# Mutating a minibinder against a MarR family protein

The target, a MarR family protein from Actinomycetes: MTDLRSETLEALRRYAVRYQESSHHFATWMRLPTTDGVALGEILWAENAGDPLSAARLRLRIGLTSGATNALVNRLEERGLVRRSRESTDRRIVSLRVTETARRQSSGFLGSRAEELDAALADYDSATLTTIRDFLDRFAGILPIGESA

The starting design, a 92-residue minibinder: SSFKEQAESFLDYRFSKLASYVKDDIKFGQPPEEIVDQINKFGKQTIFFVLLFFKYFNNDDDDDDEEEIQSLLDEFKQKLSSLKDSVLAASQ

This is the structural model for those sequences.
């Protein structure tokens, strides 16, 4: 049996792999290619959190060039899933929002798993959740987004 | 199972998933250059996980293990290259 550090790294790997598989499942659920589905999920999540993404912030989240991100957003707009909105006096700031169609089509993706997630989170106190968040944030920062030696 | 067997199993699993995603992405009309970029990113992440695990699980000492892991990674990279070639050929 490996030590606890090894077990923790294995658990992290399993979660990361499962998360990627679930992101693909969401894309299929929405009848989108993987990248477009991942982007839609990021836009939906950010809007639900009250902090809608700009195209620039989406680019950073999904790791594409400006041109590729713009083309992707155009595809989502053409499908009626995303809308560009200028909500600031600074006309350069364009927020991305999901449409009613996207909310309806994405509805139920988690199904009863939303309740399971809530129950699982409720099992942990604030100190434990803070430690977990900080750990995940730190390890997310280690992942290679470009070339790694 | 041995660390080498686990790495091989993980690489095989990850390639199988990538191939399935590429098939779906072609079906849904994702531009070929974007699919190639995703193959590259997916491949780098997979290699990173194998190397990270090698660092933390193999504290020794056995140069043959390093050579075997590198051989598995080279084979995986060749499979990625072939997949990218097939995506680009299909777009011609």
């Amino acid at each position: 049996m490996t030590d606890l550090r090894s077990e923790t790294l294995e658990a992290l790997r399993r979660y990361a792999v499962r998360y990627q598989e679930s992101s693909h499942h969401f894309a299929t659920w929405m009848r989108l290619p993987t990248t477009d589905g991942v982007a839609l999920g990021e836009i939906l999540w950010a809007e639900n959190a009250g902090d809608p993404l700009s195209a620039a912030r989406l680019r950073l989240r999904i790791g594409l060039t400006s041109g590729a991100t713009n083309a992707l957003v155009n595809r989502l707009e053409e499908r009626g899933l995303v809308r560009r909105s200028r909500e600031s006096t600074d006309r350069r700031i364009v927020s991305l929002r999901v449409t009613e169609t996207a909310r309806r089509q994405s509805s139920g993706f988690l199904g009863s798993r939303a309740e399971e997630l809530d129950a699982a989170l409720a099992d942990y106190d604030s100190a434990t959740l803070t430690t977990i968040r900080d750990f995940l944030d730190r390890f997310a920062g280690i992942l290679p987004i470009g070339e790694s030696a | 199972s041995s660390f080498k067997e686990q790495a091989e199993s993980f690489l095989d699993y990850r390639f199988s998933k990538l191939a399935s995603y590429v098939k779906d992405d072609i079906k849904f009309g994702q531009p070929p250059e974007e699919i190639v970029d995703q193959i590259n990113k997916f491949g780098k992440q997979t290699i990173f996980f194998v190397l990270l695990f090698f660092k933390y699980f193999n504290n020794d000492d056995d140069d043959d293990d390093e050579e075997e892991i590198q051989s598995l990674l080279d084979e995986f990279k060749q499979k990625l290259s072939s997949l990218k070639d097939s995506v680009l050929a299909a777009s011609q």

The site ran along a target helix from S6 to H24, continued across L32 to D36, and included R61 to L64, R75, L143 and P144. The binder faced it with its first two helices and the loop between them. All structures and outcomes described here came from computational prediction, and binding was never measured. Each variant was made from, and compared with, the running best.

## R14→M + K17→E + D25→L

The modelled interface deteriorated sharply, leaving no reliable placement for the binder. Its R14 and D25 had hydrogen-bonded to target Q20 and T34, respectively, which methionine and leucine side chains cannot do. Binder K17 had lain against target E21, where glutamate would bring like charges together. Any of these changes could have been responsible.

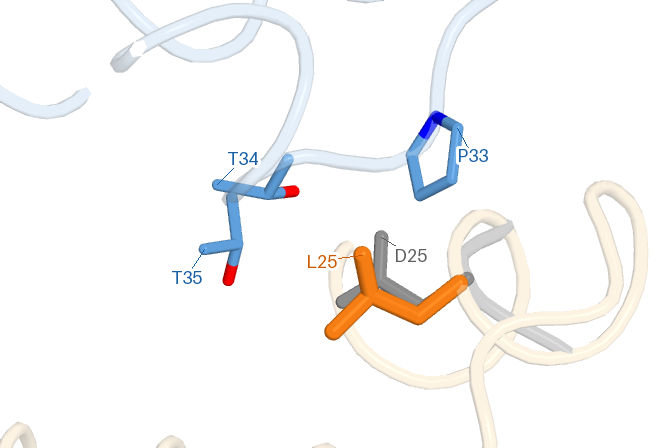
D25→L overlaid on the earlier pose near target P33, T34 and T35, with the old side chain gray, the new one orange and target residues blue. The close-ups each come from a single predicted structure, whose polar contacts are dashed; some don't hold up in repeat predictions, and the text doesn't count them.

## R14→H

This mutation was predicted to be deleterious. Histidine rested against target V17 but lost arginine's hydrogen bond to target Q20, probably for lack of reach. Nearby, binder F10 and Y13 lost their packing against target V17 and E21, respectively.

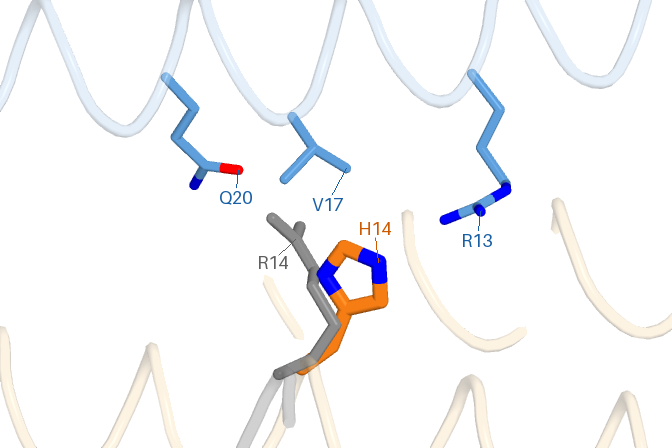
R14→H with target R13, V17 and Q20.

## F28→L

The modelled interface improved, and this variant became the running best. At the end of the binder's first helix, leucine kept phenylalanine's contacts with target L32 and P33 but gave up R31. Binder D25 gained packing against target T34, and binder K41 a hydrogen bond to the target's I62 backbone. The smaller side chain may have let its neighbors settle closer.

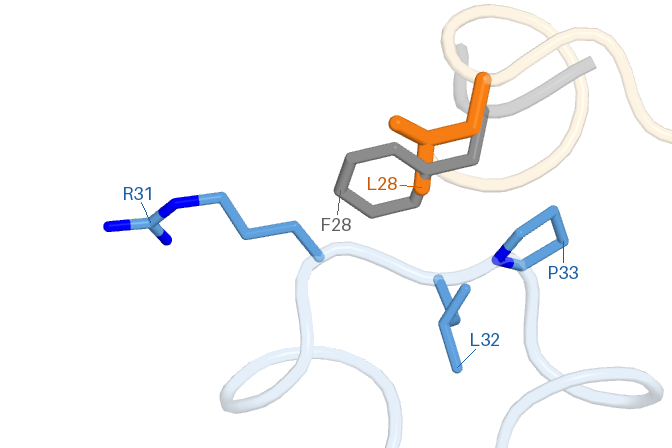
F28→L with target R31, L32 and P33.

## E8→K

The charge reversal was predicted to be neutral and was not kept. Neither side chain made lasting contact with the target from this position on the binder's first helix.

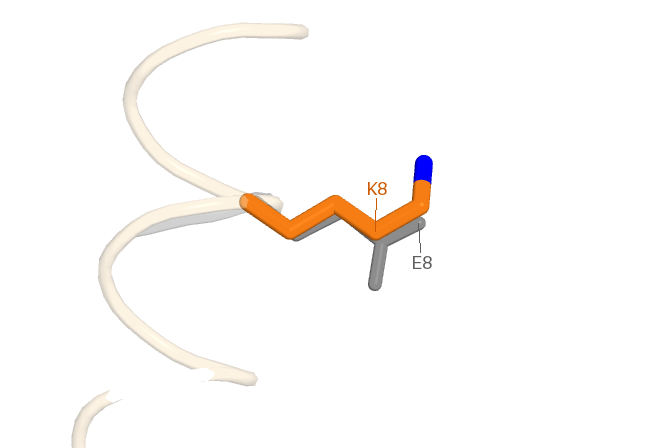
E8→K, with no target residue near enough to draw.

## Q30→F + K41→L

A large predicted loss followed, and the model found no dependable binding arrangement. In the binder's loop, Q30 had touched target P33 and hydrogen-bonded to T35. On its second helix, K41 had bonded to the backbone of target I62 and G63. Both replacements removed hydrogen-bonding groups, a plausible cause, though their separate costs remained unknown.

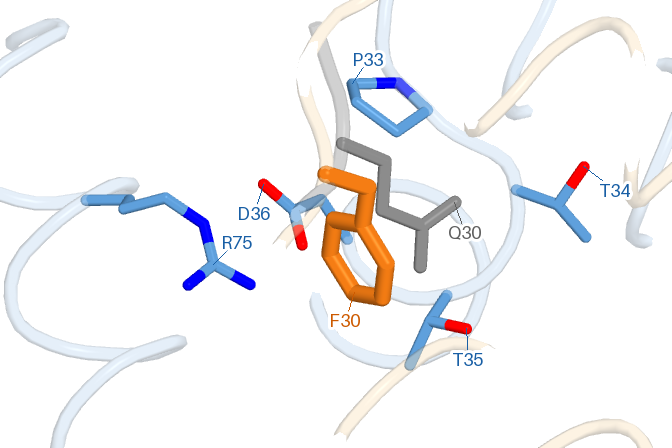
Q30→F with target P33, T34, T35, D36 and R75.

## E5→D + K44→R + I69→V

The prediction was essentially unchanged, and the mutations were set aside. All were conservative changes at binder positions without persistent target contacts. The new R44 merely grazed target E147.

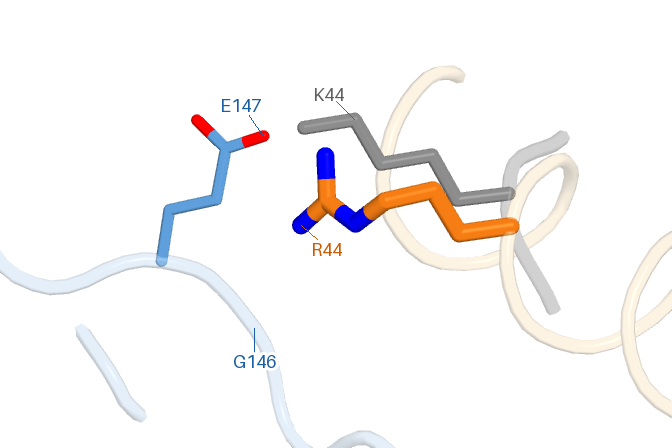
K44→R with target G146 and E147.

## Y13→N + D25→N + Q45→T

Together these mutations were expected to hurt. Binder N13 lost tyrosine's hydrogen bond and packing with target E21. Binder N25 kept the hydrogen bonds to target T34 but packed less against it, while position 45 traded a glancing contact with target Q20 for one with I145. Gains elsewhere, including a salt bridge from binder R14 to target E21, evidently did not offset the losses.

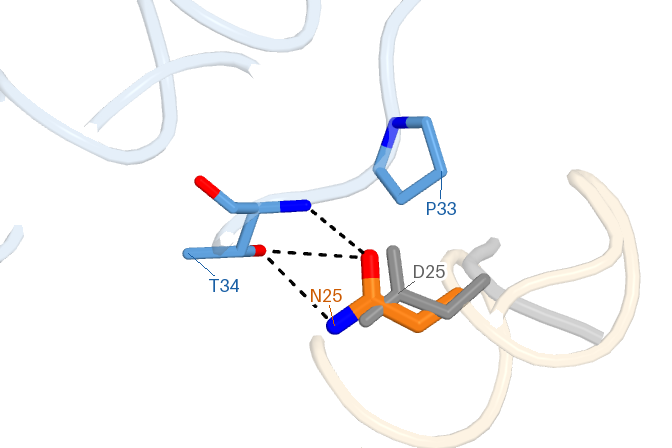
D25→N with target P33 and T34.

## F10→A + D25→A + E34→L

This combination was predicted to be strongly deleterious, with no trustworthy pose. The alanines removed the binder's ring against target V17 and its carboxylate bonded to target T34. Leucine at binder position 34 eliminated a likely repulsion from target D36, but also a salt bridge to target R75. No single loss could be assigned the blame.

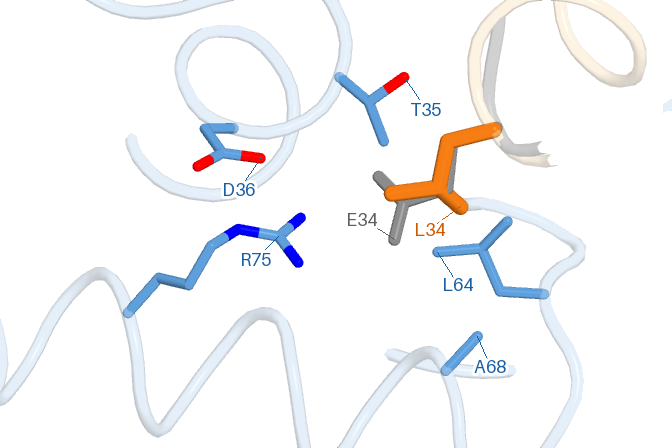
E34→L overlaid on the earlier pose near target T35, D36, L64, A68 and R75.

## L28→V

The result was a predicted loss. Valine still touched target P33 but no longer reached L32. Since leucine had also outperformed phenylalanine, the position appeared to prefer intermediate size, although valine's poorer fit in helices may have contributed.

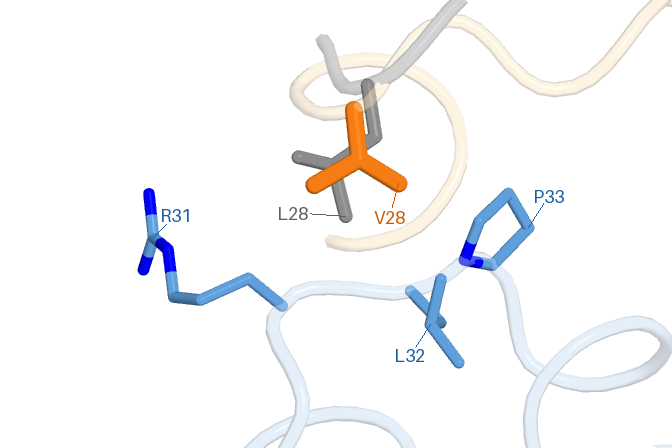
L28→V with target R31, L32 and P33.

## F10→L + F49→W

The pair was predicted to be neutral and was not retained. Binder L10 lost phenylalanine's contact with target V17 and only brushed R13. On the binder's second helix, W49 kept the contact with target R13 and extended to L12. A loss and a gain may have cancelled, or both may have mattered little.

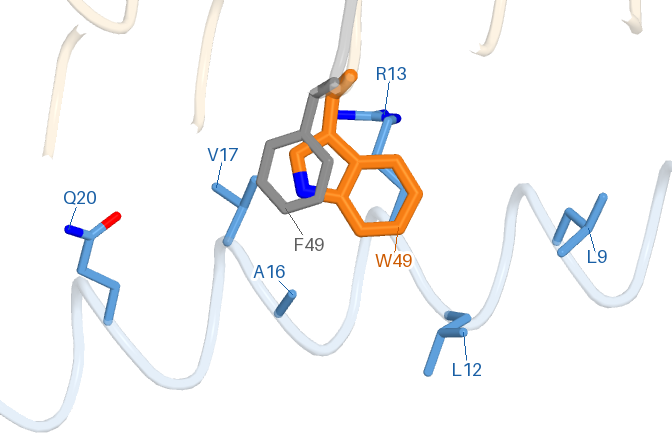
F49→W with target L9, L12, R13, A16, V17 and Q20.

## D37→H + F53→L

A predicted gain made this variant the running best. Binder D37 had only skirted target G63 and L64, whereas histidine lay against both and hydrogen-bonded to the backbone of I62 and G63. Unlike a charged aspartate, histidine can donate to backbone carbonyls, and here it took over bonds that binder K41 lost.

Further along the second helix, L53 settled against target L9 and R13, where phenylalanine had by then only grazed E10. Binder E34 and F42 gained contacts with target L64 and Q20, respectively, while binder L28 lost target L32. Either mutation, or both, could explain the gain.

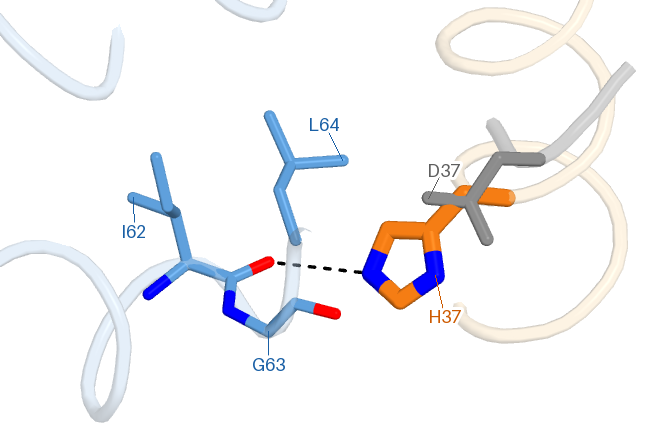
D37→H with target I62, G63 and L64.

## F49→R

The modelled interface deteriorated severely, and the binder's position became uncertain. Phenylalanine had lain against target R13 and A16. Arginine probably failed to replace that aromatic surface while also placing a positive charge beside target R13.

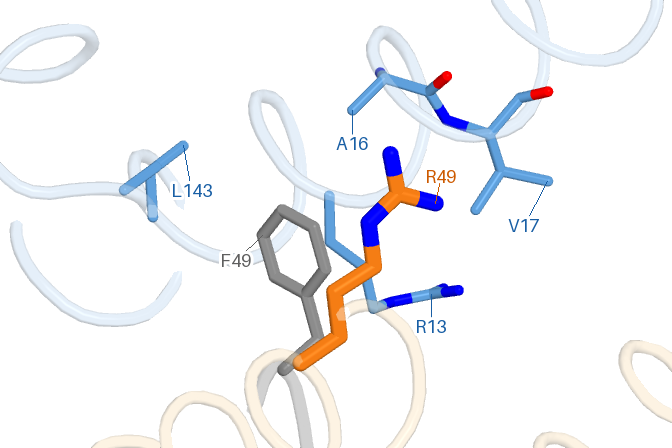
F49→R overlaid on the earlier pose near target R13, A16, V17 and L143.

## D25→N + F49→Y + F57→M

These mutations were predicted to be deleterious. Binder N25 preserved the hydrogen bonds to target T34 but lost its packing against P33 and T34. Binder Y49 kept target R13 and exchanged A16 for V17, while binder M57 scarcely reached target S6, which phenylalanine had contacted. Asparagine at 25 had now appeared in two poorer variants, though never alone.

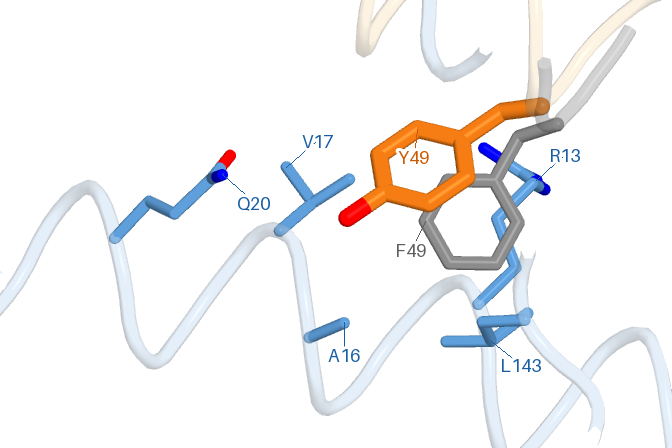
F49→Y with target R13, A16, V17, Q20 and L143.

## Q6→K

No appreciable change was predicted, so the running best stood. Neither glutamine nor lysine engaged the target from this early position on the binder's first helix.

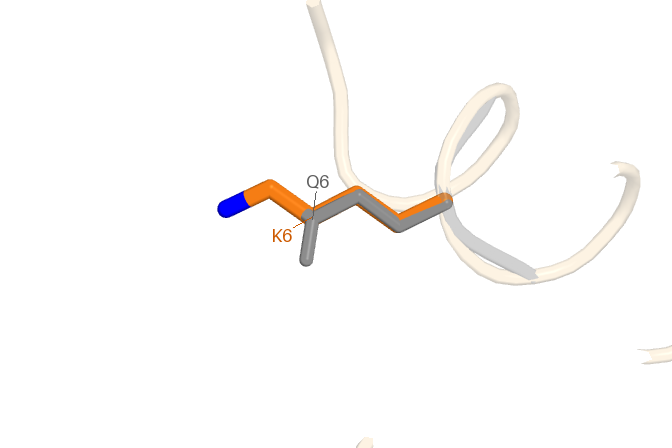
Q6→K, with no target residue near enough to draw.

## D25→P + F42→A + F48→L

The predicted loss was large, and no credible complex emerged. Proline removed binder D25's hydrogen bonds to target T34 and could have distorted the first helix. The other mutations took away the rings that had met target Q20 (binder F42) and target L143 and P144 (binder F48). These effects could not be separated.

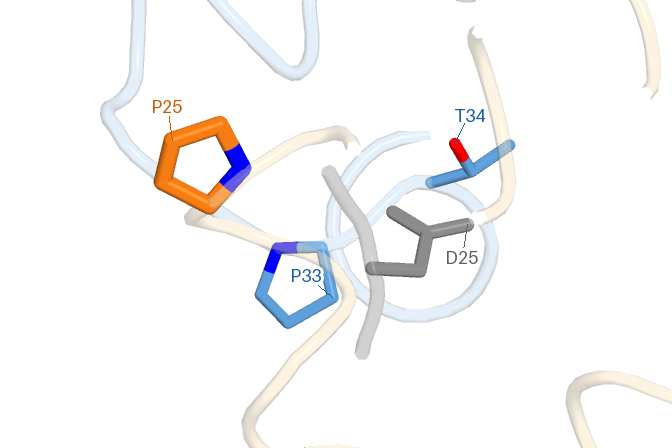
D25→P overlaid on the earlier pose near target P33 and T34.

## R14→F + D25→E + L28→Y

This set was expected to hurt badly, and the model could not place the binder with confidence. Binder F14 could not reproduce arginine's hydrogen bond to target Q20. Binder E25 kept its charge but may have been too long for target T34, and binder Y28 returned a bulky ring to the position beside target P33.

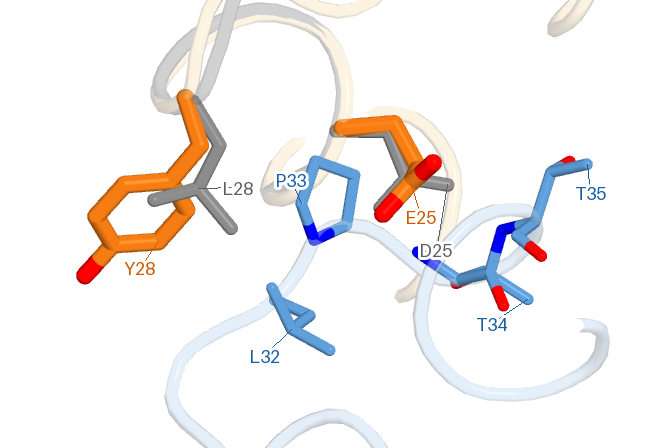
D25→E and L28→Y overlaid on the earlier pose near target L32, P33, T34 and T35.

## D25→L

On its own, this mutation was predicted to be strongly deleterious, leaving the pose unresolved. Aspartate had nestled against target P33 and T34, hydrogen-bonding to both the backbone and side chain of T34. Leucine has a similar branched shape but cannot make those bonds, which suggested that they anchored this part of the interface.

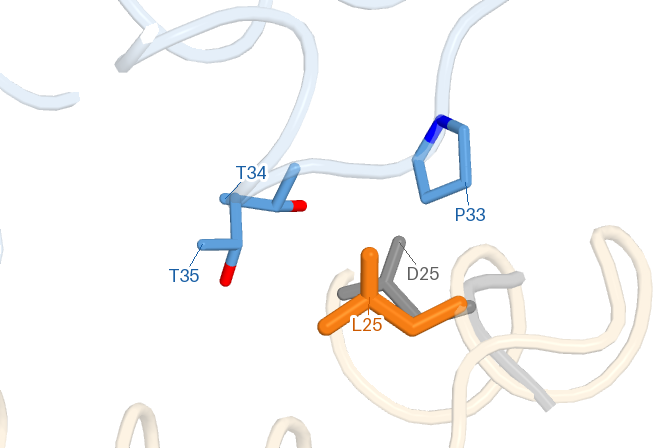
D25→L overlaid on the earlier pose near target P33, T34 and T35.

## E33→D + F49→W + F57→Y

The combination was predicted to be beneficial and became the running best. Binder W49 retained target R13 and A16 and added L12. Binder position 33 had no regular target contact before or after, and Y57 lost phenylalanine's contact with target S6. Tryptophan's broader surface was the most visible explanation, but it had not been tested alone, and its earlier pairing with F10→L had been neutral.

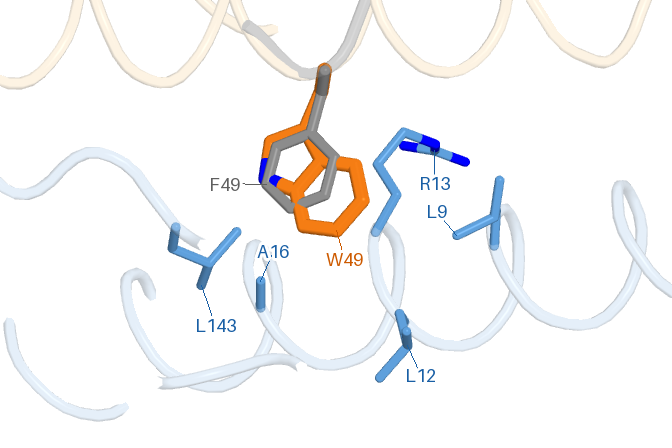
F49→W with target L9, L12, R13, A16 and L143.

## The final design

The best design overall carried F28→L, E33→D, D37→H, F49→W, F53→L and F57→Y. Its interface was modelled with confidence and was predicted to be far better than that of the starting design.

Its sequence: SSFKEQAESFLDYRFSKLASYVKDDIKLGQPPDEIVHQINKFGKQTIFWVLLLFKYYNNDDDDDDEEEIQSLLDEFKQKLSSLKDSVLAASQ

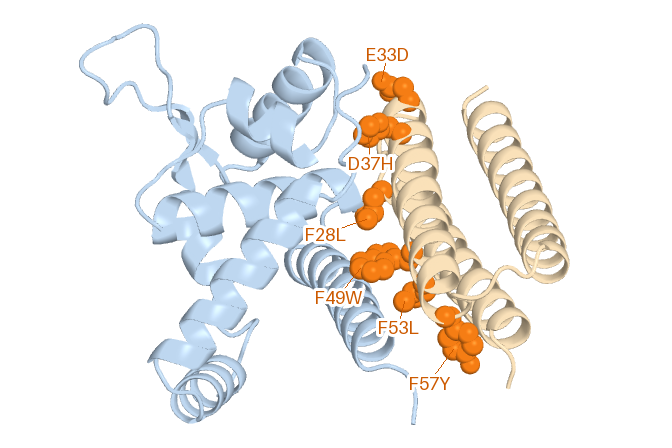
The final complex, with the target pale blue, the binder pale orange and side chains that differ from the start as orange spheres.

## What the target wants from a binder

The predictions favored a short hydrogen-bonding side chain at binder position 25, best aspartate, against target T34, and an aromatic one at 49 against target R13 and A16, with tryptophan also reaching L12. Single mutations further supported arginine over histidine at binder position 14, facing target Q20, and leucine over phenylalanine or valine at 28, beside target P33.

On evidence from combined mutations only, the predictions favored a hydrogen-bond donor, H37, against the target's I62–G63 backbone, and the aliphatic L53 against target L9 and R13. They also favored keeping the binder's Y13, Q30, E34 and K41 as polar groups, and F42 and F48 as aromatic ones.

The clearest changes to avoid were leucine at binder position 25 and arginine at 49. More broadly, every variant that replaced a hydrogen-bonding interface residue with a nonpolar one brought a large predicted loss, whereas changes confined to positions without target contacts made little difference.